# Editing an antibody Fv against an XRE-family helix-turn-helix domain

The target was the XRE-family HTH domain of a bacterial DNA-binding transcriptional regulator.

Target sequence: MAEVFGKRVREVRHERGWTQEQLAFEAGVKRAYLSEVENGQRNVSLDVVEKLAKALGVGPEALVAE

Starting Fv, numbered sequentially along each chain: VH: QVQLQQSGSEMARPGASVKLPCKASGDIRYIPASHWVKQRHGHGPEWIGNITTEYGKTNYAEKFKNKVTLTVDRSSRTVYMHLSRLTSEDSAVYYCTRRNIPKYISYWGQGTSLTVSS VL: DILMTQTPLSLPVSLGDQASISCRSSQNLLDSDGNNLLEWYLQRPGQSPKLLIYKASNRASGVPDRFSGSGSGTDFTLKISRVEAEDLGIYYCFQRKGAPQTFGGGTKLEIK

This is the structural model for those sequences.
Amino acid sequence: MAEVFGKRVREVRHERGWTQEQLAFEAGVKRAYLSEVENGQRNVSLDVVEKLAKALGVGPEALVAE
Amino acid sequence: QVQLQQSGSEMARPGASVKLPCKASGDIRYIPASHWVKQRHGHGPEWIGNITTEYGKTNYAEKFKNKVTLTVDRSSRTVYMHLSRLTSEDSAVYYCTRRNIPKYISYWGQGTSLTVSS
Amino acid sequence: DILMTQTPLSLPVSLGDQASISCRSSQNLLDSDGNNLLEWYLQRPGQSPKLLIYKASNRASGVPDRFSGSGSGTDFTLKISRVEAEDLGIYYCFQRKGAPQTFGGGTKLEIK
């Protein structure tokens, strides 16, 4: 679900103490795109899931599971 | 359920380096980072930084960047805090702490008391 | 750095009293979801800190309902409705919105 994924990305980003700009830079996406992902406004491909997980330093299960 | 094991006391001389372990047991799949906190006697805690458990990515407070290095040994489930060029100002209790993100459960080690004296 | 200012520094109370502890941040702690990235910790003598409240107002698991958090943006309050002897210790607010993440200076709850 786009809403669950976006919320989890935001929560893990806050745990790291990163801004959207820092995460977007590390993940290789535009900040505006990341904002839409975090707000649940984008369905993301598996490639984007892996990019965000790698940038955040977690396994992808931390972003999609409870 | 998750436990964080730290050494109780460490002693070191000024100018030396020390390596403080924090070993995790239990289910850590949903715990993305390990944080470290310094607390000098009679003072409040200070956040030092964190390290991610999967890829070892670090984020440090500026005042600690030239003092502290965090590393992770995934096979032993141990995070290490390396402190260099020790002075008496490094004497403190150092806590490691982790959080289960979805459930907001916070886990703390018992702390390592570091004493730096000549 | 986000400065966290707590008042009072010391709070002597009788058992059964209500206690109120203030925390003010130098920057707005709201995230884009409308959540305040503010936490409250209790450190009892000789122990590591224990999480009481997350996101300004949510009690952590196992925390009695006599603890409540409130506030938004830059001004936050922790209330204890009926102080018990086990509540003795130092209370810290903590923000995780900015790096470095920072603690307040602490409020010592002392029971007469």

All structures and binding outcomes here were predicted by computation, and none was measured.

## 1. Heavy-chain p.Arg99Glu and p.Tyr104Asn

Heavy-chain p.Arg99Glu with p.Tyr104Asn was flagged for a predicted loss of affinity against the starting Fv, the initial reference. In CDR-H3, Arg99 had grazed target Glu15 and Tyr104 had hydrogen-bonded to target Glu11. The mutant could not be placed reliably. Adding a carboxylate near these glutamates or shortening the donor could each have been responsible.

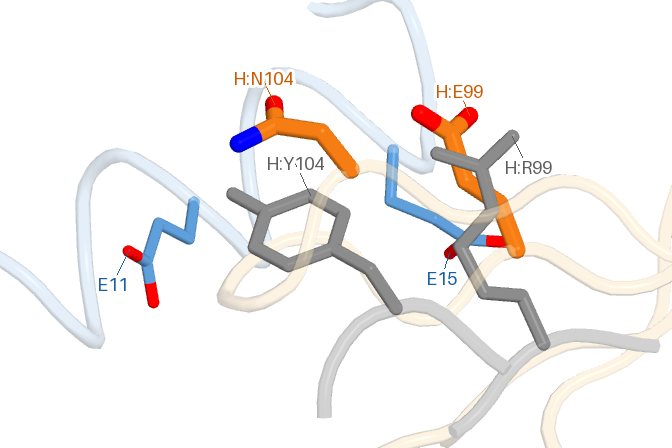
Heavy-chain p.Arg99Glu and p.Tyr104Asn, with old side chains in gray, new ones in orange, and target Glu11 and Glu15 in blue. In every panel, a dashed line is a polar contact in that particular model; the text follows the consensus of the predictions, so the two can differ.

## 2. Heavy-chain p.Tyr30His

Heavy-chain p.Tyr30His was neutral for predicted binding. This CDR-H1 residue traded packing against target Ala65 for a hydrogen bond to the backbone of target Glu66, while contacts elsewhere with target Lys54 and the Glu15 backbone disappeared. Gains and losses may have cancelled, and the reference stayed unchanged.

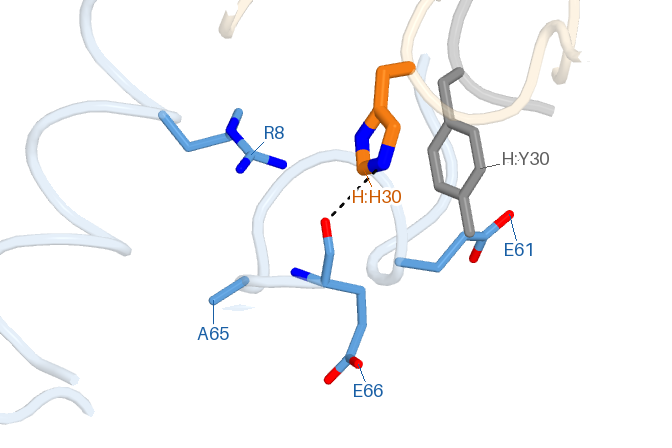
Heavy-chain p.Tyr30His with target Arg8, Glu61, Ala65 and Glu66.

## 3. Heavy-chain p.Ile101Met and light-chain p.Asp33Asn

The mutant combining heavy-chain p.Ile101Met and light-chain p.Asp33Asn was modelled as a worse binder than the reference. Ile101 in CDR-H3 had rested against target Glu11 and Glu15, and Asp33 in CDR-L1 had formed a salt bridge with target Arg10. No trustworthy pose emerged, leaving both the more flexible methionine and the lost charge as suspects.

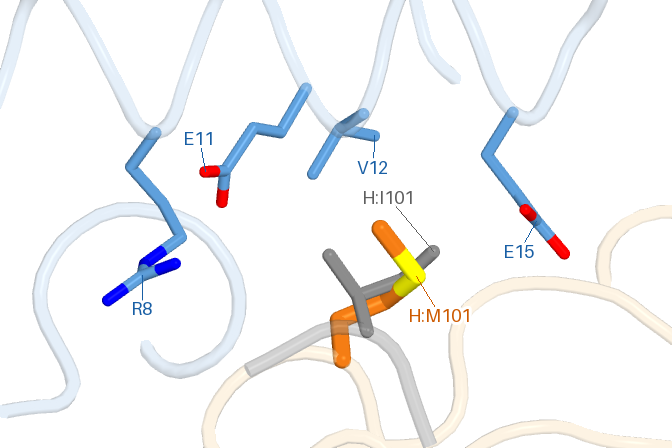
Heavy-chain p.Ile101Met with target Arg8, Glu11, Val12 and Glu15.

## 4. Heavy-chain p.Pro102Val

Upon heavy-chain p.Pro102Val, the complex was predicted to form more readily. In CDR-H3, proline had touched target Arg8 and Glu66, whereas valine touched only Arg8. Some contacts with target Glu15 lapsed, but heavy-chain Tyr104 gained packing against target Glu11, and heavy-chain Tyr55 against target Val58. Removing the proline ring perhaps let the loop settle differently. This became the reference.

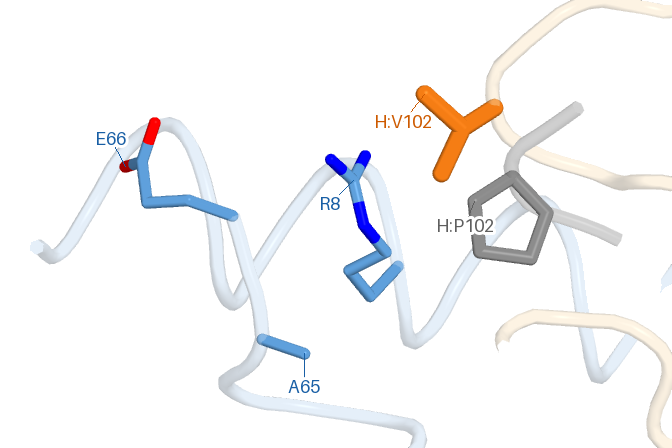
Heavy-chain p.Pro102Val with target Arg8, Ala65 and Glu66.

## 5. Heavy-chain p.Tyr30Val and p.Glu54Leu

Heavy-chain p.Tyr30Val and p.Glu54Leu together weakened computed binding. Tyr30 had lain against target Ala65 and Glu66, bonding to the latter's backbone, which a valine side chain cannot do. Glu54 in CDR-H2 had touched target Val58, close to the like-charged Glu61. Any relief of that repulsion was apparently insufficient, but without a dependable pose the cause remained open.

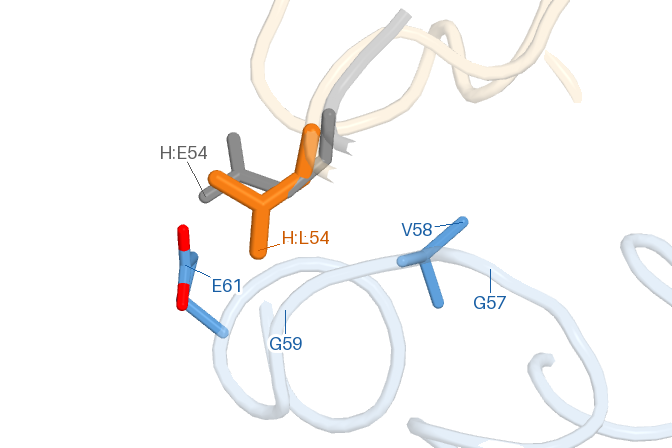
Heavy-chain p.Glu54Leu with target Gly57, Val58, Gly59 and Glu61.

## 6. Light-chain p.Asp33Ser

Light-chain p.Asp33Ser matched the reference in predicted binding. Aspartate had made salt bridges to target Arg10 and Arg13 and a hydrogen bond to His14, but sat near the acidic Glu38. Serine still leaned on Arg10 and hydrogen-bonded to target Gln20 and Glu38, plausibly offsetting the lost attraction. The edit was not kept.

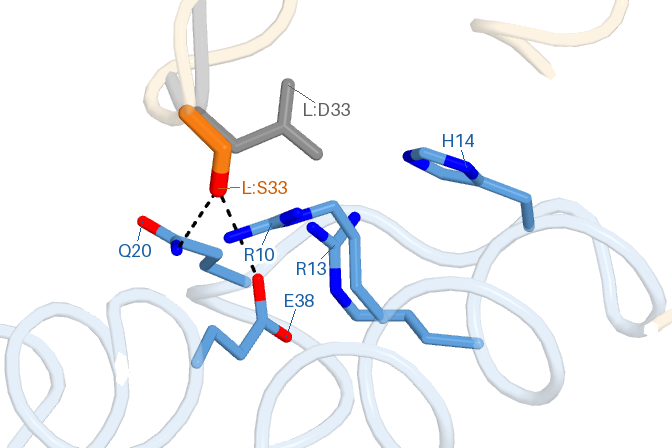
Light-chain p.Asp33Ser with target Arg10, Arg13, His14, Gln20 and Glu38.

## 7. Light-chain p.Leu37Phe

Light-chain p.Leu37Phe was flagged as making no apparent difference to predicted affinity. Either side chain at this CDR-L1 position packed against target His14. Other contacts shifted both ways: light-chain Arg96 gained a salt bridge to target Glu11, while heavy-chain Ile101 left target Glu15. The ring brought no evident advantage, and leucine stayed.

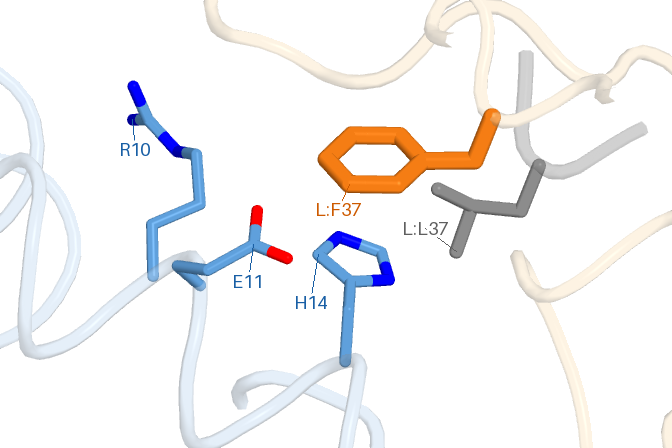
Light-chain p.Leu37Phe with target Arg10, Glu11 and His14.

## 8. Heavy-chain p.Tyr30His and light-chain p.Gln101Phe

Heavy-chain p.Tyr30His with light-chain p.Gln101Phe was favorable for predicted binding. His30 preserved the hydrogen bond to the target Glu66 backbone. In CDR-L3, Gln101 had only skimmed the target, whereas Phe101 lay against Gly17, where the absence of a side chain lets a ring approach the backbone. The neutral result of mutant 2 pointed toward phenylalanine, although that comparison used an earlier background and Phe101 was never tested alone. Both edits entered the reference.

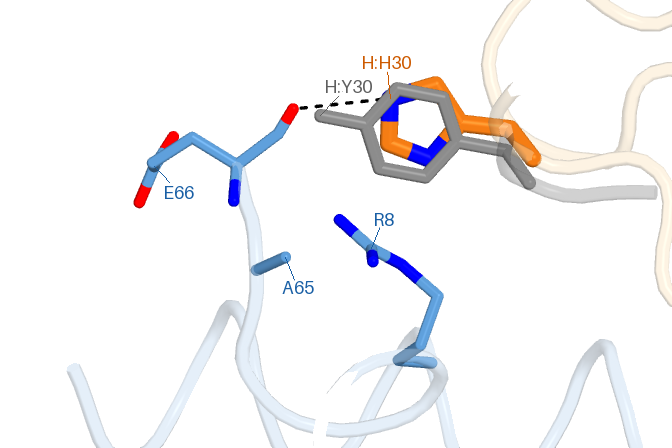
Heavy-chain p.Tyr30His with target Arg8, Ala65 and Glu66.

## 9. Heavy-chain p.His35Arg

The heavy-chain p.His35Arg mutant was predicted to be a poorer binder than the reference. His35 in CDR-H1 had both hydrogen-bonded to and packed against target Glu15, and arginine replaced these contacts with a salt bridge. The compact ring's fit seemingly mattered more than a complementary charge, and histidine stayed.

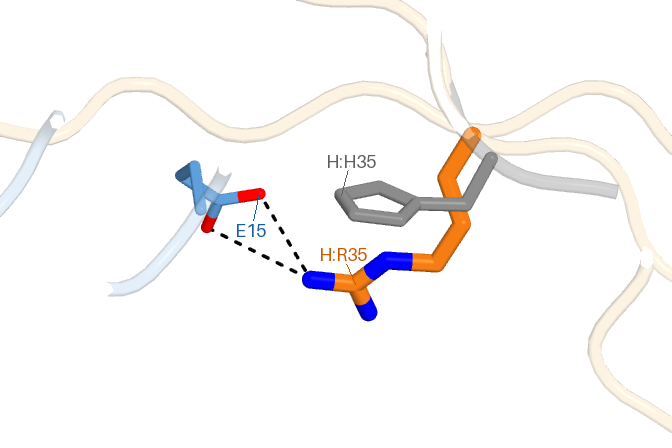
Heavy-chain p.His35Arg with target Glu15.

## 10. Light-chain p.Asn35Glu and p.Arg96Lys

With light-chain p.Asn35Glu and p.Arg96Lys, the complex was expected to form more readily. Neither residue at position 35 in CDR-L1 held a steady target contact, and Lys96 in CDR-L3 kept arginine's salt bridge to target Glu15. Heavy-chain Arg99 took over packing against Glu15 from heavy-chain His35, and heavy-chain Val102 gained packing against target Arg8. The contacts did not clearly explain the gain. Both edits were carried forward.

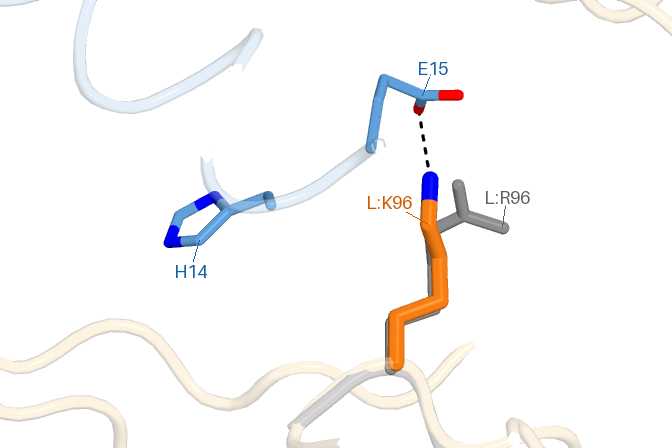
Light-chain p.Arg96Lys with target His14 and Glu15.

## 11. Light-chain p.Asp31Leu

Light-chain p.Asp31Leu weakened modelled binding. Despite lying near target Glu38, this CDR-L1 aspartate had made a salt bridge to target Arg13 and a hydrogen bond to His14. Leucine offered only packing against His14, and neighboring light-chain Ser32 lost its bond to target Gln20. New heavy-chain contacts apparently could not replace that polar network.

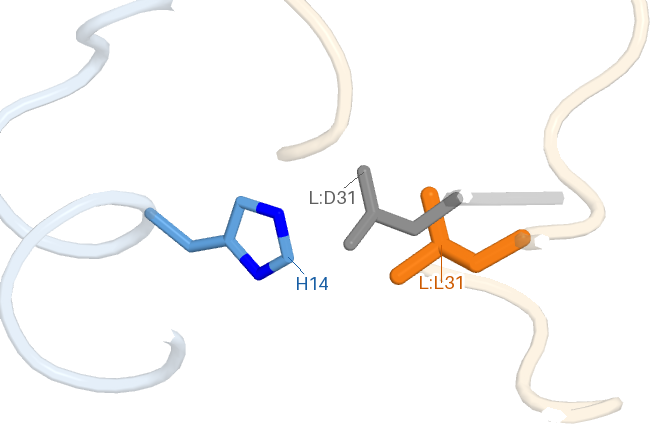
Light-chain p.Asp31Leu with target His14, the old binder superimposed on the new pose.

## 12. Light-chain p.Ser32Asp and p.Gly98Gln

Light-chain p.Ser32Asp with p.Gly98Gln stood level with the reference in the predictions. Asp32 in CDR-L1 remained against target Gln20 without serine's hydrogen bond, while Gln98 in CDR-L3 merely brushed target Gly17 and Thr19, adding little to glycine's faint contact. Neither edit was retained.

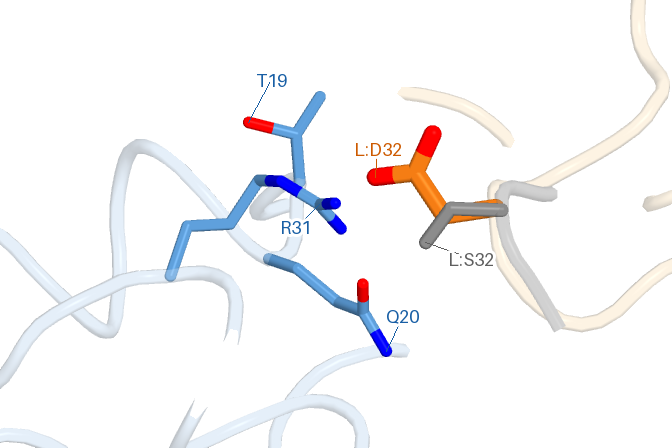
Light-chain p.Ser32Asp with target Thr19, Gln20 and Arg31.

## 13. Heavy-chain p.Ala33Tyr

Heavy-chain p.Ala33Tyr was flagged for a predicted gain in affinity. Alanine in CDR-H1 had made no lasting contact. Tyrosine reached target Glu15 and Arg16 and hydrogen-bonded to the Leu56 backbone, while heavy-chain Lys57, Asn59 and Ile101 gained contacts with target Ala55, Arg16 and Arg8, respectively. The ring probably filled unused space, with its hydroxyl providing an anchor. This became the reference.

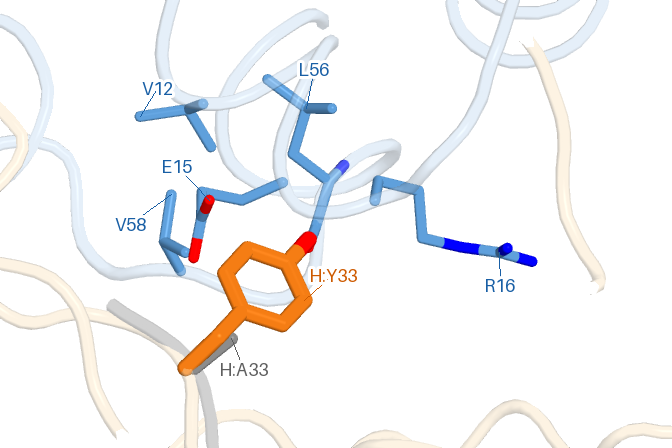
Heavy-chain p.Ala33Tyr with target Val12, Glu15, Arg16, Leu56 and Val58.

## 14. Heavy-chain p.Asn50Thr and light-chain p.Lys55Ser

Heavy-chain p.Asn50Thr with light-chain p.Lys55Ser was unfavorable for computed binding. Asn50 in CDR-H2 had bonded to the backbone of target Glu15, and Lys55 in CDR-L2 had formed a salt bridge with target Glu11. Neither shorter replacement stayed in contact, and heavy-chain Ile101 lost its packing against both glutamates. Insufficient reach at either position could have explained the decline.

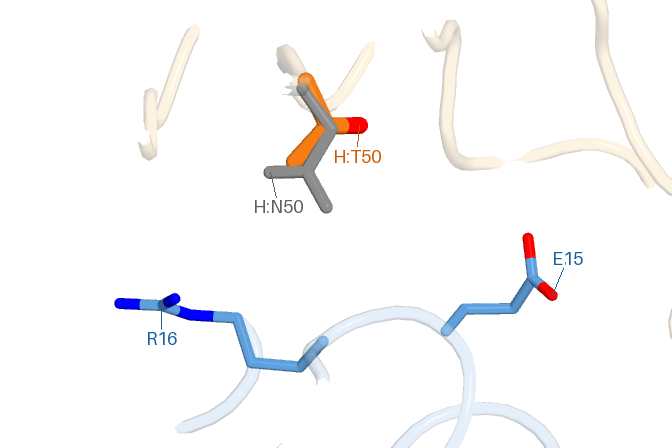
Heavy-chain p.Asn50Thr with target Glu15 and Arg16.

## 15. Light-chain p.Leu37Ile

The light-chain p.Leu37Ile mutant was predicted to bind about as well as the reference. Isoleucine rested against target His14 as leucine and phenylalanine had, suggesting that this contact accepted several hydrophobic shapes. Leucine was retained.

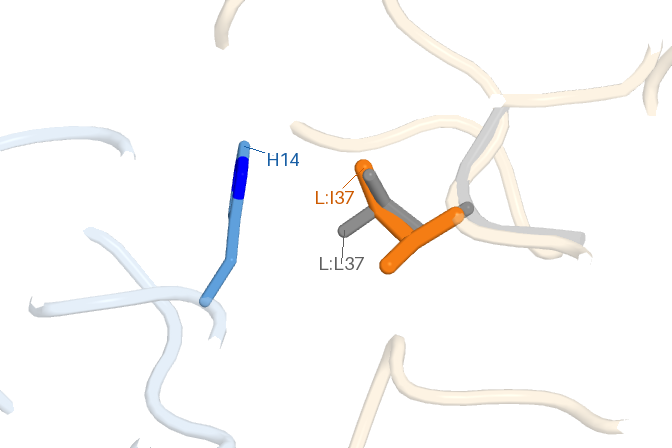
Light-chain p.Leu37Ile with target His14.

## The resulting design

Mutant 13 was the best overall, far ahead of the start in predicted binding. It carried heavy-chain p.Tyr30His, p.Ala33Tyr and p.Pro102Val, and light-chain p.Asn35Glu, p.Arg96Lys and p.Gln101Phe.

Final sequence: VH: QVQLQQSGSEMARPGASVKLPCKASGDIRHIPYSHWVKQRHGHGPEWIGNITTEYGKTNYAEKFKNKVTLTVDRSSRTVYMHLSRLTSEDSAVYYCTRRNIVKYISYWGQGTSLTVSS VL: DILMTQTPLSLPVSLGDQASISCRSSQNLLDSDGENLLEWYLQRPGQSPKLLIYKASNRASGVPDRFSGSGSGTDFTLKISRVEAEDLGIYYCFQKKGAPFTFGGGTKLEIK

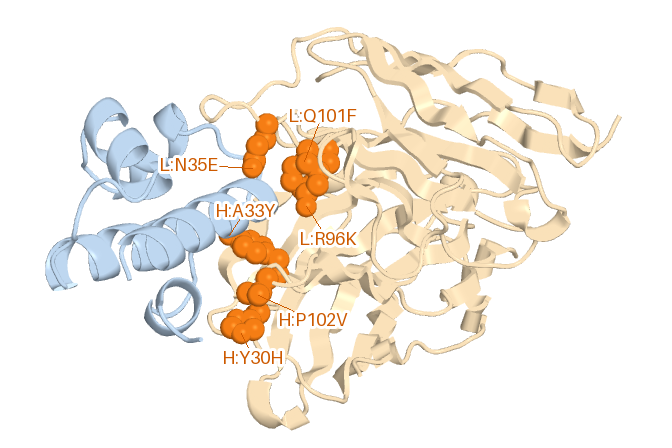
The whole final complex, with the target in pale blue, the binder in pale orange and side chains differing from the start as orange spheres.

## What this target wanted from a binder

The predictions favored complementary polar groups along the target helix spanning Arg8 to Arg16. In the confidently modelled final interface, target Glu11 met light-chain Lys55 and heavy-chain Tyr104, while target Glu15 met light-chain Lys96 and heavy-chain His35, Asn50 and Arg99. Target Arg13 and His14 paired with light-chain Asp31, and target Arg10 with light-chain Asp33, where serine also served.

Around that network, the models favored tyrosine at heavy-chain 33 and valine at heavy-chain 102, the gains traced to single edits, and probably phenylalanine at light-chain 101 over target Gly17. Heavy-chain 30 accepted tyrosine or histidine as a donor to the target backbone, and light-chain 37 accepted each hydrophobic residue tried.

The predictions argued against leucine at light-chain 31 and arginine at heavy-chain 35, despite the latter's salt bridge. On the less direct evidence of paired edits, they also disfavored shortening the partners of target Glu11 and Glu15 or reversing their charge.